# Shaping a helical minibinder to a DUF2442 domain protein

A surface that mixes charged groups, exposed backbone and hydrophobic side chains poses a problem of matching. A binder must cover the nonpolar patches while giving the polar groups partners to replace the water they lose. The target here, a DUF2442 domain-containing protein from Pseudomonadota, spreads such a surface across strands, loops and a helix.

Target sequence: MIKLKSTESKDGYRLLLHFSDNTCGTYDFTPFIEAATEMTTPLSDPPFFSRYFIELGALAWPNGFDLSAESLHRRLQESGGLRNNAEAA

Starting minibinder, 68 residues: SRREEEFAGSLARSKRRYLDLVARGASEAELERYLESKVAQAAKEIGEPYGELFRRLFREFMEEVARQ

Backbone model:
Amino acid sequence: MIKLKSTESKDGYRLLLHFSDNTCGTYDFTPFIEAATEMTTPLSDPPFFSRYFIELGALAWPNGFDLSAESLHRRLQESGGLRNNAEAA
Amino acid sequence: SRREEEFAGSLARSKRRYLDLVARGASEAELERYLESKVAQAAKEIGEPYGELFRRLFREFMEEVARQ
Repeated sequence: MIKLKSTESKDGYRLLLHFSDNTCGTYDFTPFIEAATEMTTPLSDPPFFSRYFIELGALAWPNGFDLSAESLHRRLQESGGLRNNAEAA
Repeated sequence: SRREEEFAGSLARSKRRYLDLVARGASEAELERYLESKVAQAAKEIGEPYGELFRRLFREFMEEVARQ
């Protein structure tokens, strides 16, 4: 089971995600914000977006919106954005 | 399946968050808003049928917690 180990802020709505299988990638959360659901609309506010945290190996925000590490990993894999940590180094 | 695994994870994380909200004295209205927001998220992110499944299973959980 893949878990999120750490996360670093980048420009805009991008976060660098580090996974338990020693892969990483930068994910752009703009599509979630553009979906404009009740839970994703607050993420458009940069101070609120920056309040992300890791809970039970998932990426979470204070309003209860969360995304599993496996979902994020798969999305990065499918877009070609997933790298081994050795390659990112 | 992928959707079933995603759903199970979401449900488990939400149950934990719910217990924290209850422990911090969240009102019934606040807890109901939390439930409906998670139901909507499940429908949107996992698939439409998972919203209703989430609601049914989470209400069973809420009833179980209330009996304790």

Every structure and binding outcome here is a prediction drawn from a modelled interface, not a measurement. Each candidate is compared with the parent sequence, meaning the best design up to that point.

## 1. R13Q

Arg13, on the binder's first helix, lies against target Leu56 and Ala58 and forms a salt bridge with Asp66. With glutamine in its place, predicted binding is much weaker, so the parent sequence stays.

The candidate has no reliable bound structure. Glutamine is shorter and neutral, so losing the charge pair is a likely cause.

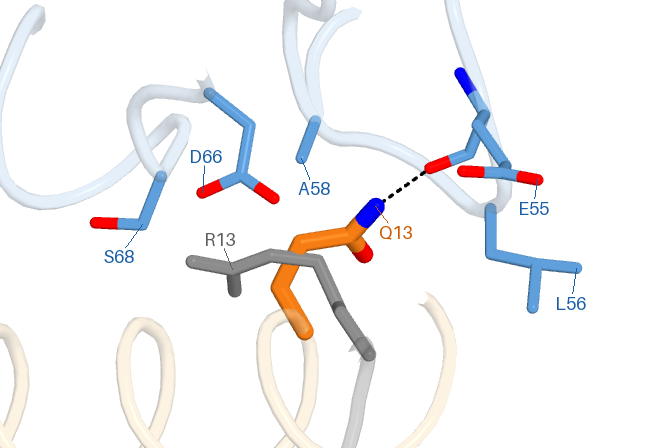
R13Q, with the old side chain gray, the new one orange, and target Glu55, Leu56, Ala58, Asp66 and Ser68 blue. Here and below, any dashes link polar atoms that lie close in one sampled model; some don't hold up in repeat predictions, and the text doesn't count them.

## 2. R2W and R17V

Both mutations fall in helix 1. Binder Arg2 rests against the similarly charged target Arg74, while binder Arg17 hydrogen bonds to the backbone of target Pro62. The pair ranks far worse and is dropped.

No dependable placement emerges. Tryptophan adds bulk and valine removes a hydrogen bond donor, but their effects cannot be separated.

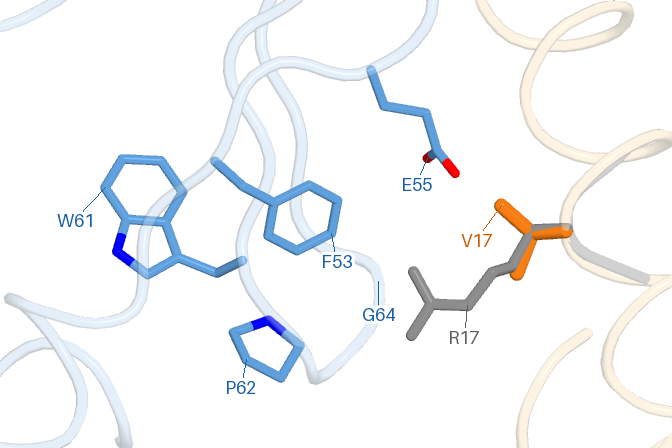
R17V, overlaid on the parent's pose, near target Phe53, Glu55, Trp61, Pro62 and Gly64.

## 3. R13A

Alanine trims binder Arg13, the partner of target Leu56, Ala58 and Asp66, to a methyl group. Predicted affinity falls sharply, and arginine is retained.

The bound arrangement becomes uncertain. Presumably alanine replaces neither the charge nor the long stem that covers nonpolar surface.

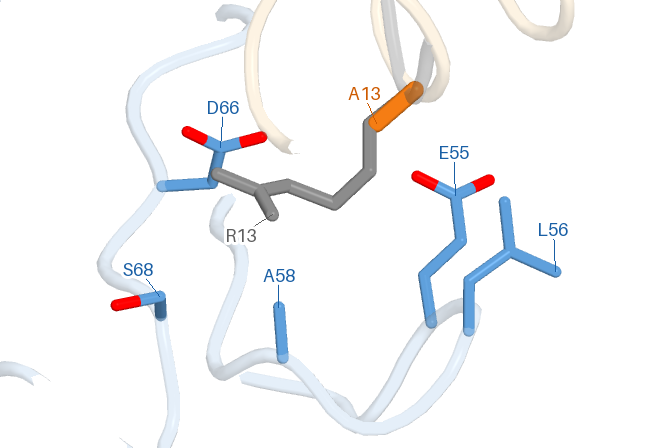
R13A, overlaid on the parent's pose, with target Glu55, Leu56, Ala58, Asp66 and Ser68.

## 4. R13N

Asparagine puts a short amide where binder Arg13 reaches target Asp66. The modelled interaction gets weaker, and the parent sequence stands.

Again the binder cannot be placed reliably, and the contacts do not explain the milder penalty. Glutamine, alanine and asparagine all lack arginine's charge and reach, which suggests that one or both matter.

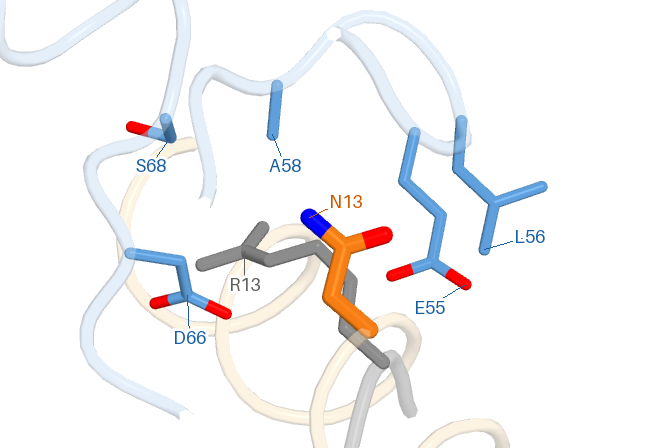
R13N beside target Glu55, Leu56, Ala58, Asp66 and Ser68.

## 5. E6S

Glu6, in binder helix 1, hydrogen bonds to Ser68 in a target loop. Changing it to serine has a negative predicted effect, so the mutation is set aside.

The model offers no trustworthy contacts. Serine may be too short to reach the loop, and it also favors helices less than glutamate does.

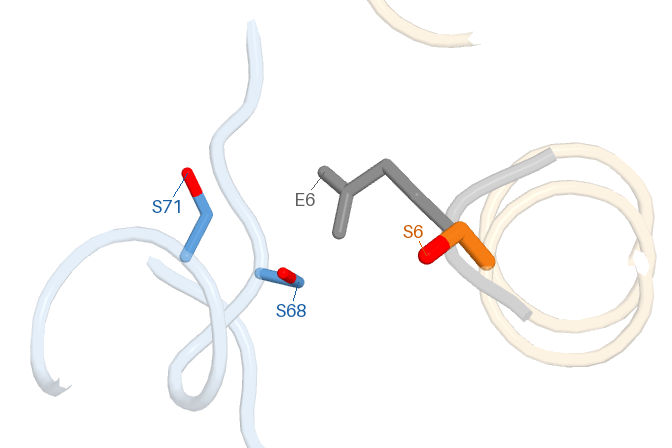
E6S with target Ser68 and Ser71.

## 6. E6L and R17A

This candidate replaces binder Glu6 and Arg17, which hydrogen bond to target Ser68 and the Pro62 backbone respectively, with nonpolar residues. Predicted binding is stronger, and both mutations enter the parent sequence.

The binder shifts, setting Leu6 against target Ser68 and Ala17 against target Asn63. Binder Arg2 leaves target Arg74 to touch Met1 and form a salt bridge with Glu70. Binder Ser10 gains a hydrogen bond to target Asp66, although Arg13 loses contact with target Leu56. Trading repulsion for attraction plausibly helps, but neither mutation can be credited alone.

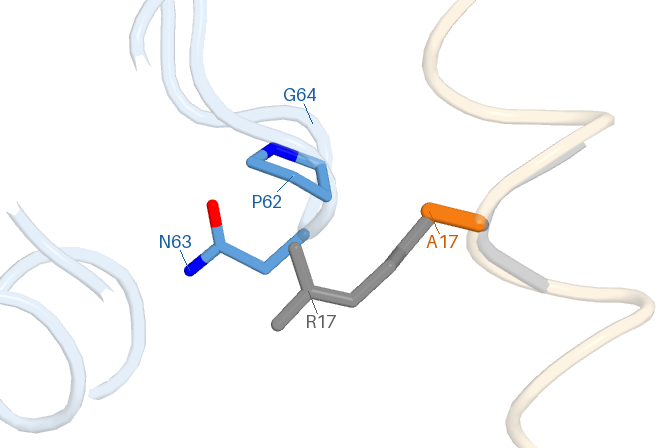
R17A, with the old binder overlaid on the new pose, near target Pro62, Asn63 and Gly64.

## 7. Q41Y and E45N

In binder helix 2, Gln41 touches target Phe65 and hydrogen bonds to both the backbone and side chain of Asp66. Binder Glu45 hydrogen bonds to target Ser71 and pairs with Arg75. Mutating them to tyrosine and asparagine makes the modelled interaction much weaker, and neither change is kept.

No clear binding mode remains. Tyrosine may not fit the amide's place, and asparagine cannot form a salt bridge; either could be responsible.

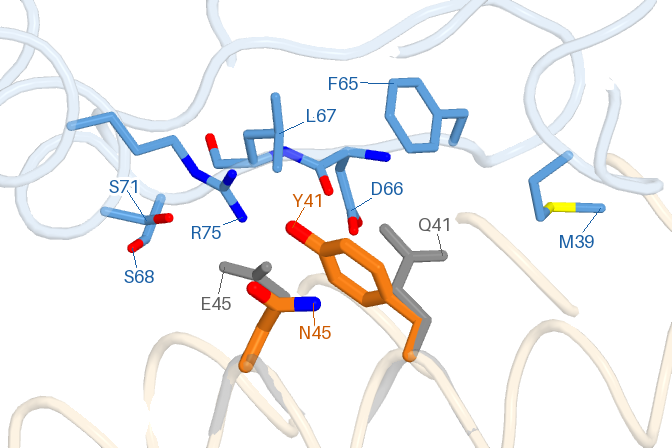
Q41Y and E45N, overlaid on the parent's pose, with target Met39, Phe65, Asp66, Leu67, Ser68, Ser71 and Arg75.

## 8. S37Y

Ser37, in binder helix 2, sits against target Glu38 and Met39. With tyrosine here the candidate ranks far worse, leaving the parent sequence unchanged.

Its position on the target is unresolved. One reading is that this parent's arrangement leaves too little room for an aromatic ring.

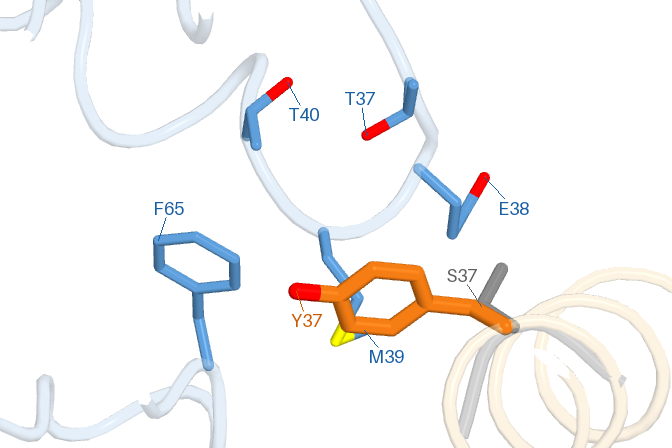
S37Y, overlaid on the parent's pose, among target Thr37, Glu38, Met39, Thr40 and Phe65.

## 9. S10Y

Tyrosine replaces Ser10, which hydrogen bonds from binder helix 1 to target Asp66. The predicted effect is strongly negative, and serine stays.

The complex is too uncertain to show new contacts. A large ring so near the target strand may crowd the binder residues gathered around it.

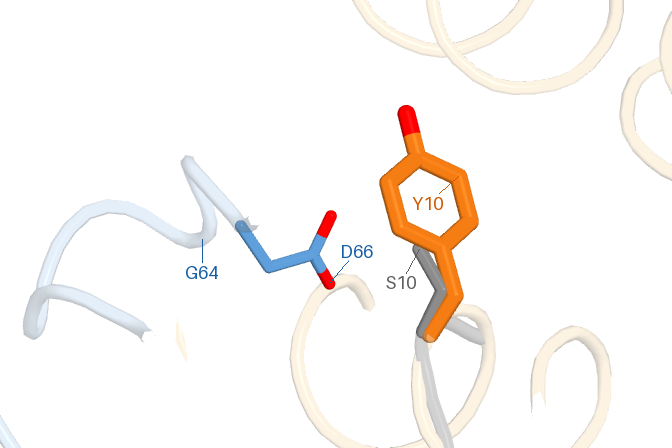
S10Y, overlaid on the parent's pose, beside target Gly64 and Asp66.

## 10. L21K

Leu21, toward the end of binder helix 1, makes no consistent contact with the target. On mutation to lysine, predicted affinity rises greatly, and the candidate becomes the parent sequence.

Lys21 hydrogen bonds to the backbone of Asn63 in a target loop. Its long, flexible side chain can carry an amine to an exposed carbonyl, which probably anchors this end of the helix. At the other end, binder Glu5 and Leu6 take over from Arg2 against target Met1, and Leu6 exchanges target Ser68 for Glu70. Binder Ser10 loses its bond to target Asp66, so that bond appears dispensable.

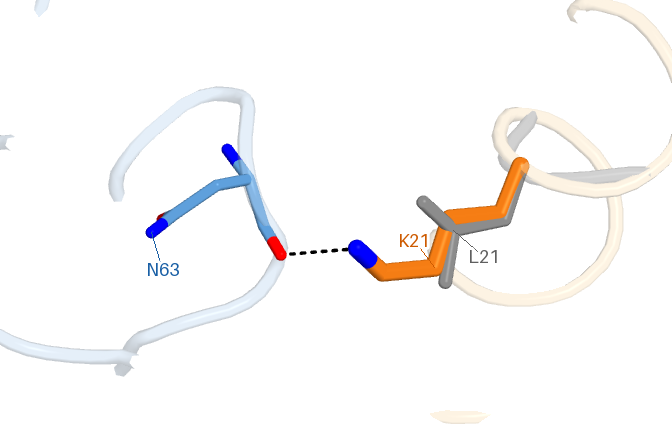
L21K, with the old binder overlaid on the new pose, beside target Asn63.

## 11. R13K and R24V

Binder Arg13 now lies across target Glu55, Leu56 and Ala58 while pairing with Asp66. Arg24, also in helix 1, only grazes target Pro62. With lysine and valine in their respective places, predicted binding is far weaker, and both arginines remain.

The candidate finds no well-defined position. Given the earlier Arg13 mutations, lysine's charge may be a poor substitute for the broad guanidinium group, though valine could also contribute.

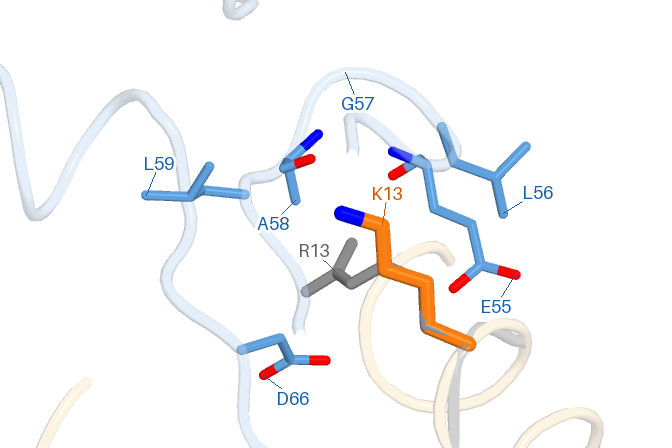
R13K, overlaid on the parent's pose, with target Glu55, Leu56, Gly57, Ala58, Leu59 and Asp66.

## 12. K21Q

Glutamine replaces binder Lys21, the hydrogen bond donor to the target's Asn63 backbone. The candidate ranks worse, so lysine is kept.

Gln21 makes only glancing contact with target Asn63. Although glutamine can donate hydrogen bonds, it seems, like leucine, to lack the reach or charge that suits this position.

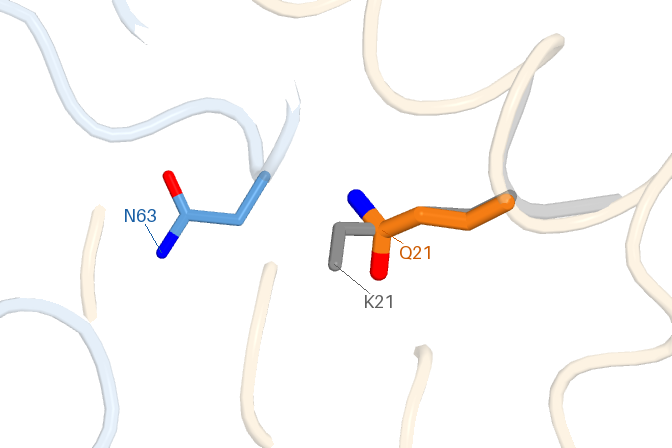
K21Q next to target Asn63.

## 13. G9N

Gly9, in binder helix 1, just brushes target Leu56. Asparagine here leaves predicted affinity about the same and is not carried forward.

Asn9 settles against target Leu56. Binder Arg2 gains contact with target Met1, Glu5 a salt bridge to target Lys3, and Arg13 packing against target Asp66. However, binder Glu45 loses its salt bridges to target Arg74 and Arg75, so gains and losses may cancel.

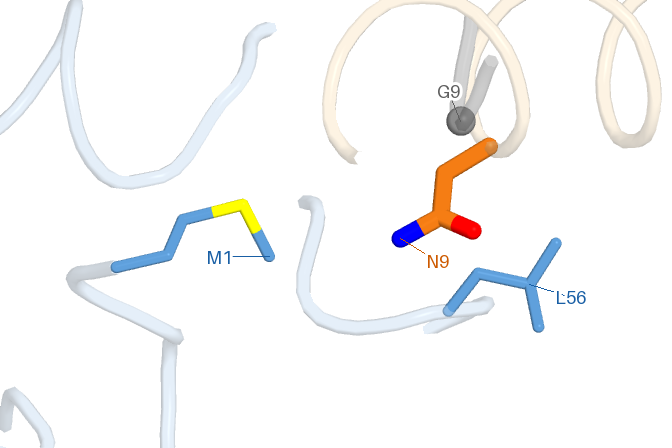
G9N with target Met1 and Leu56.

## 14. S37Y

Tyrosine again replaces binder Ser37, which in the present parent sequence scarcely reaches target Met39. The modelled interaction gets stronger, and the mutation is adopted.

Tyr37 lies against target Met39 and Phe65 and hydrogen bonds to the Asp66 backbone, while binder Lys38 gives up its bond to the target's Gly64 backbone. A ring tipped with a hydroxyl suits a hydrophobic patch bordered by exposed backbone.

This candidate differs from candidate 8 only by L21K. Lys21 probably seats the binder in a way that accommodates the ring, showing how a mutation's effect can depend on a residue in another helix.

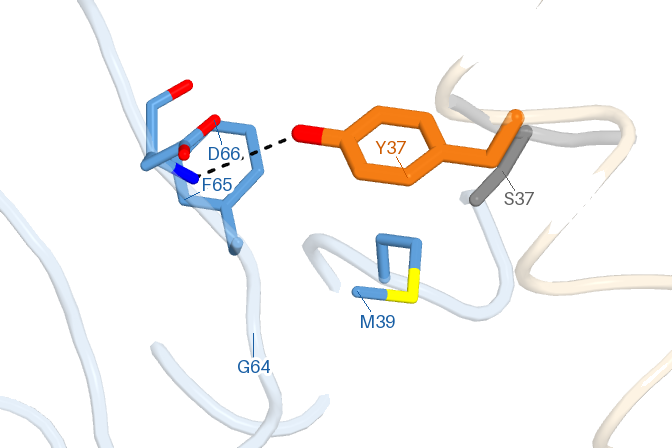
S37Y among target Met39, Gly64, Phe65 and Asp66.

## 15. R2K

Binder Arg2 rests against Glu70 on a target helix and forms a salt bridge with it. With lysine, predicted binding is essentially unchanged, and the parent sequence keeps arginine.

Lys2 preserves both interactions, and binder Glu45 gains a hydrogen bond to target Ser71. Either long, positive side chain appears adequate.

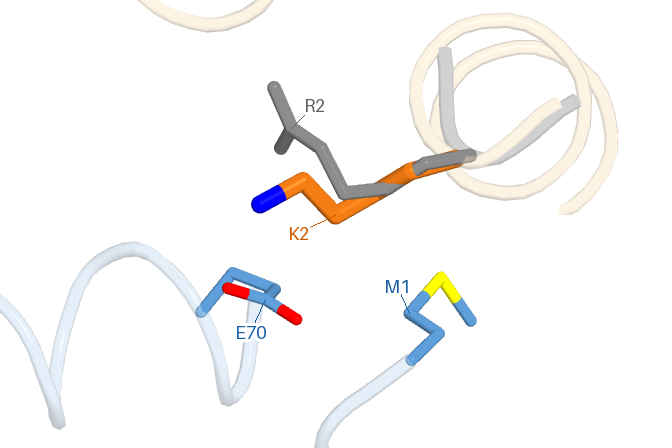
R2K near target Met1 and Glu70.

## 16. K38M

Lys38, in binder helix 2, forms a salt bridge with target Asp66. Methionine offers similar size without the charge. Predicted affinity falls steeply, and the mutation is discarded.

No convincing complex results. Because the two side chains are alike in shape, the missing charge is the likeliest explanation.

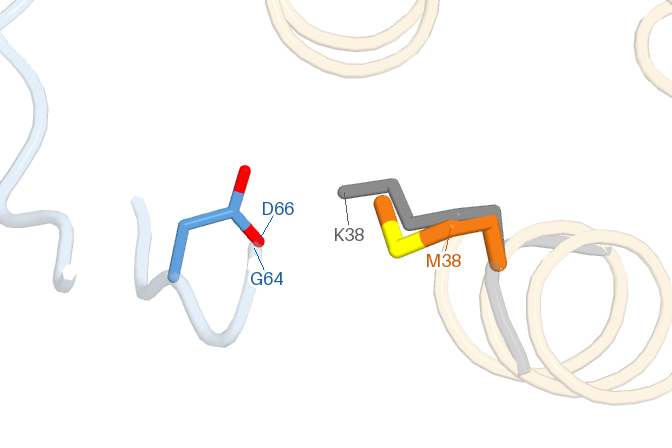
K38M, overlaid on the parent's pose, with target Gly64 and Asp66.

## 17. R24G

Glycine replaces Arg24, which sits at the end of binder helix 1 without a lasting target contact. The candidate ranks about level with the parent sequence, which is retained.

Gly24 does not engage the target either. This tolerance suggests, without proving, that R13K caused most of the loss in candidate 11.

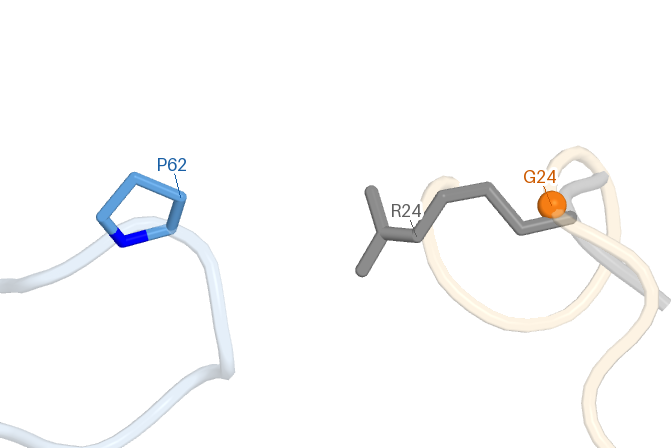
R24G near target Pro62.

## What the predictions favor

The best design overall is candidate 14, which carries E6L, R17A, L21K and S37Y. Its predicted binding is far stronger than that of the starting design.

Final sequence: SRREELFAGSLARSKRAYLDKVARGASEAELERYLEYKVAQAAKEIGEPYGELFRRLFREFMEEVARQ

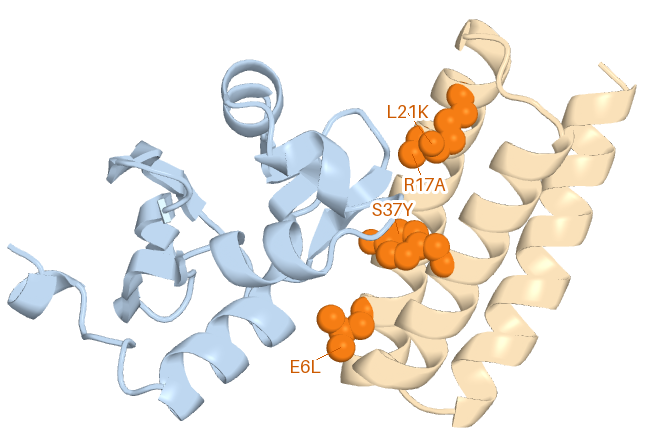
The whole final complex, with the target pale blue, the binder pale orange, and side chains that differ from the start as orange spheres.

The predictions favor an interface centered on target Asp66. Binder Arg13 and Lys38 supply positive charge from separate helices, and Gln41 adds hydrogen bonds. Arginine is preferred at position 13, where it also covers target Glu55, Leu56 and Ala58.

Around this center, the models favor lysine at binder position 21 to reach the target's Asn63 backbone. With that lysine present, they favor tyrosine at position 37 against target Met39 and Phe65. The binder's nonpolar Leu6 and small Ala17 are supported as a pair. Complementary charges line the edges: arginine or lysine at binder position 2 meets target Glu70, Arg16 meets target Glu55, Arg33 meets target Glu38, and Glu45 meets target Arg74 and Arg75.

Binder positions 9 and 24 tolerate the changes tried. The predictions argue against neutral residues at 13 or 38, serine at 6, a bulky ring at 10, a shorter neutral side chain at 21, and the combinations of R2W with R17V and Q41Y with E45N.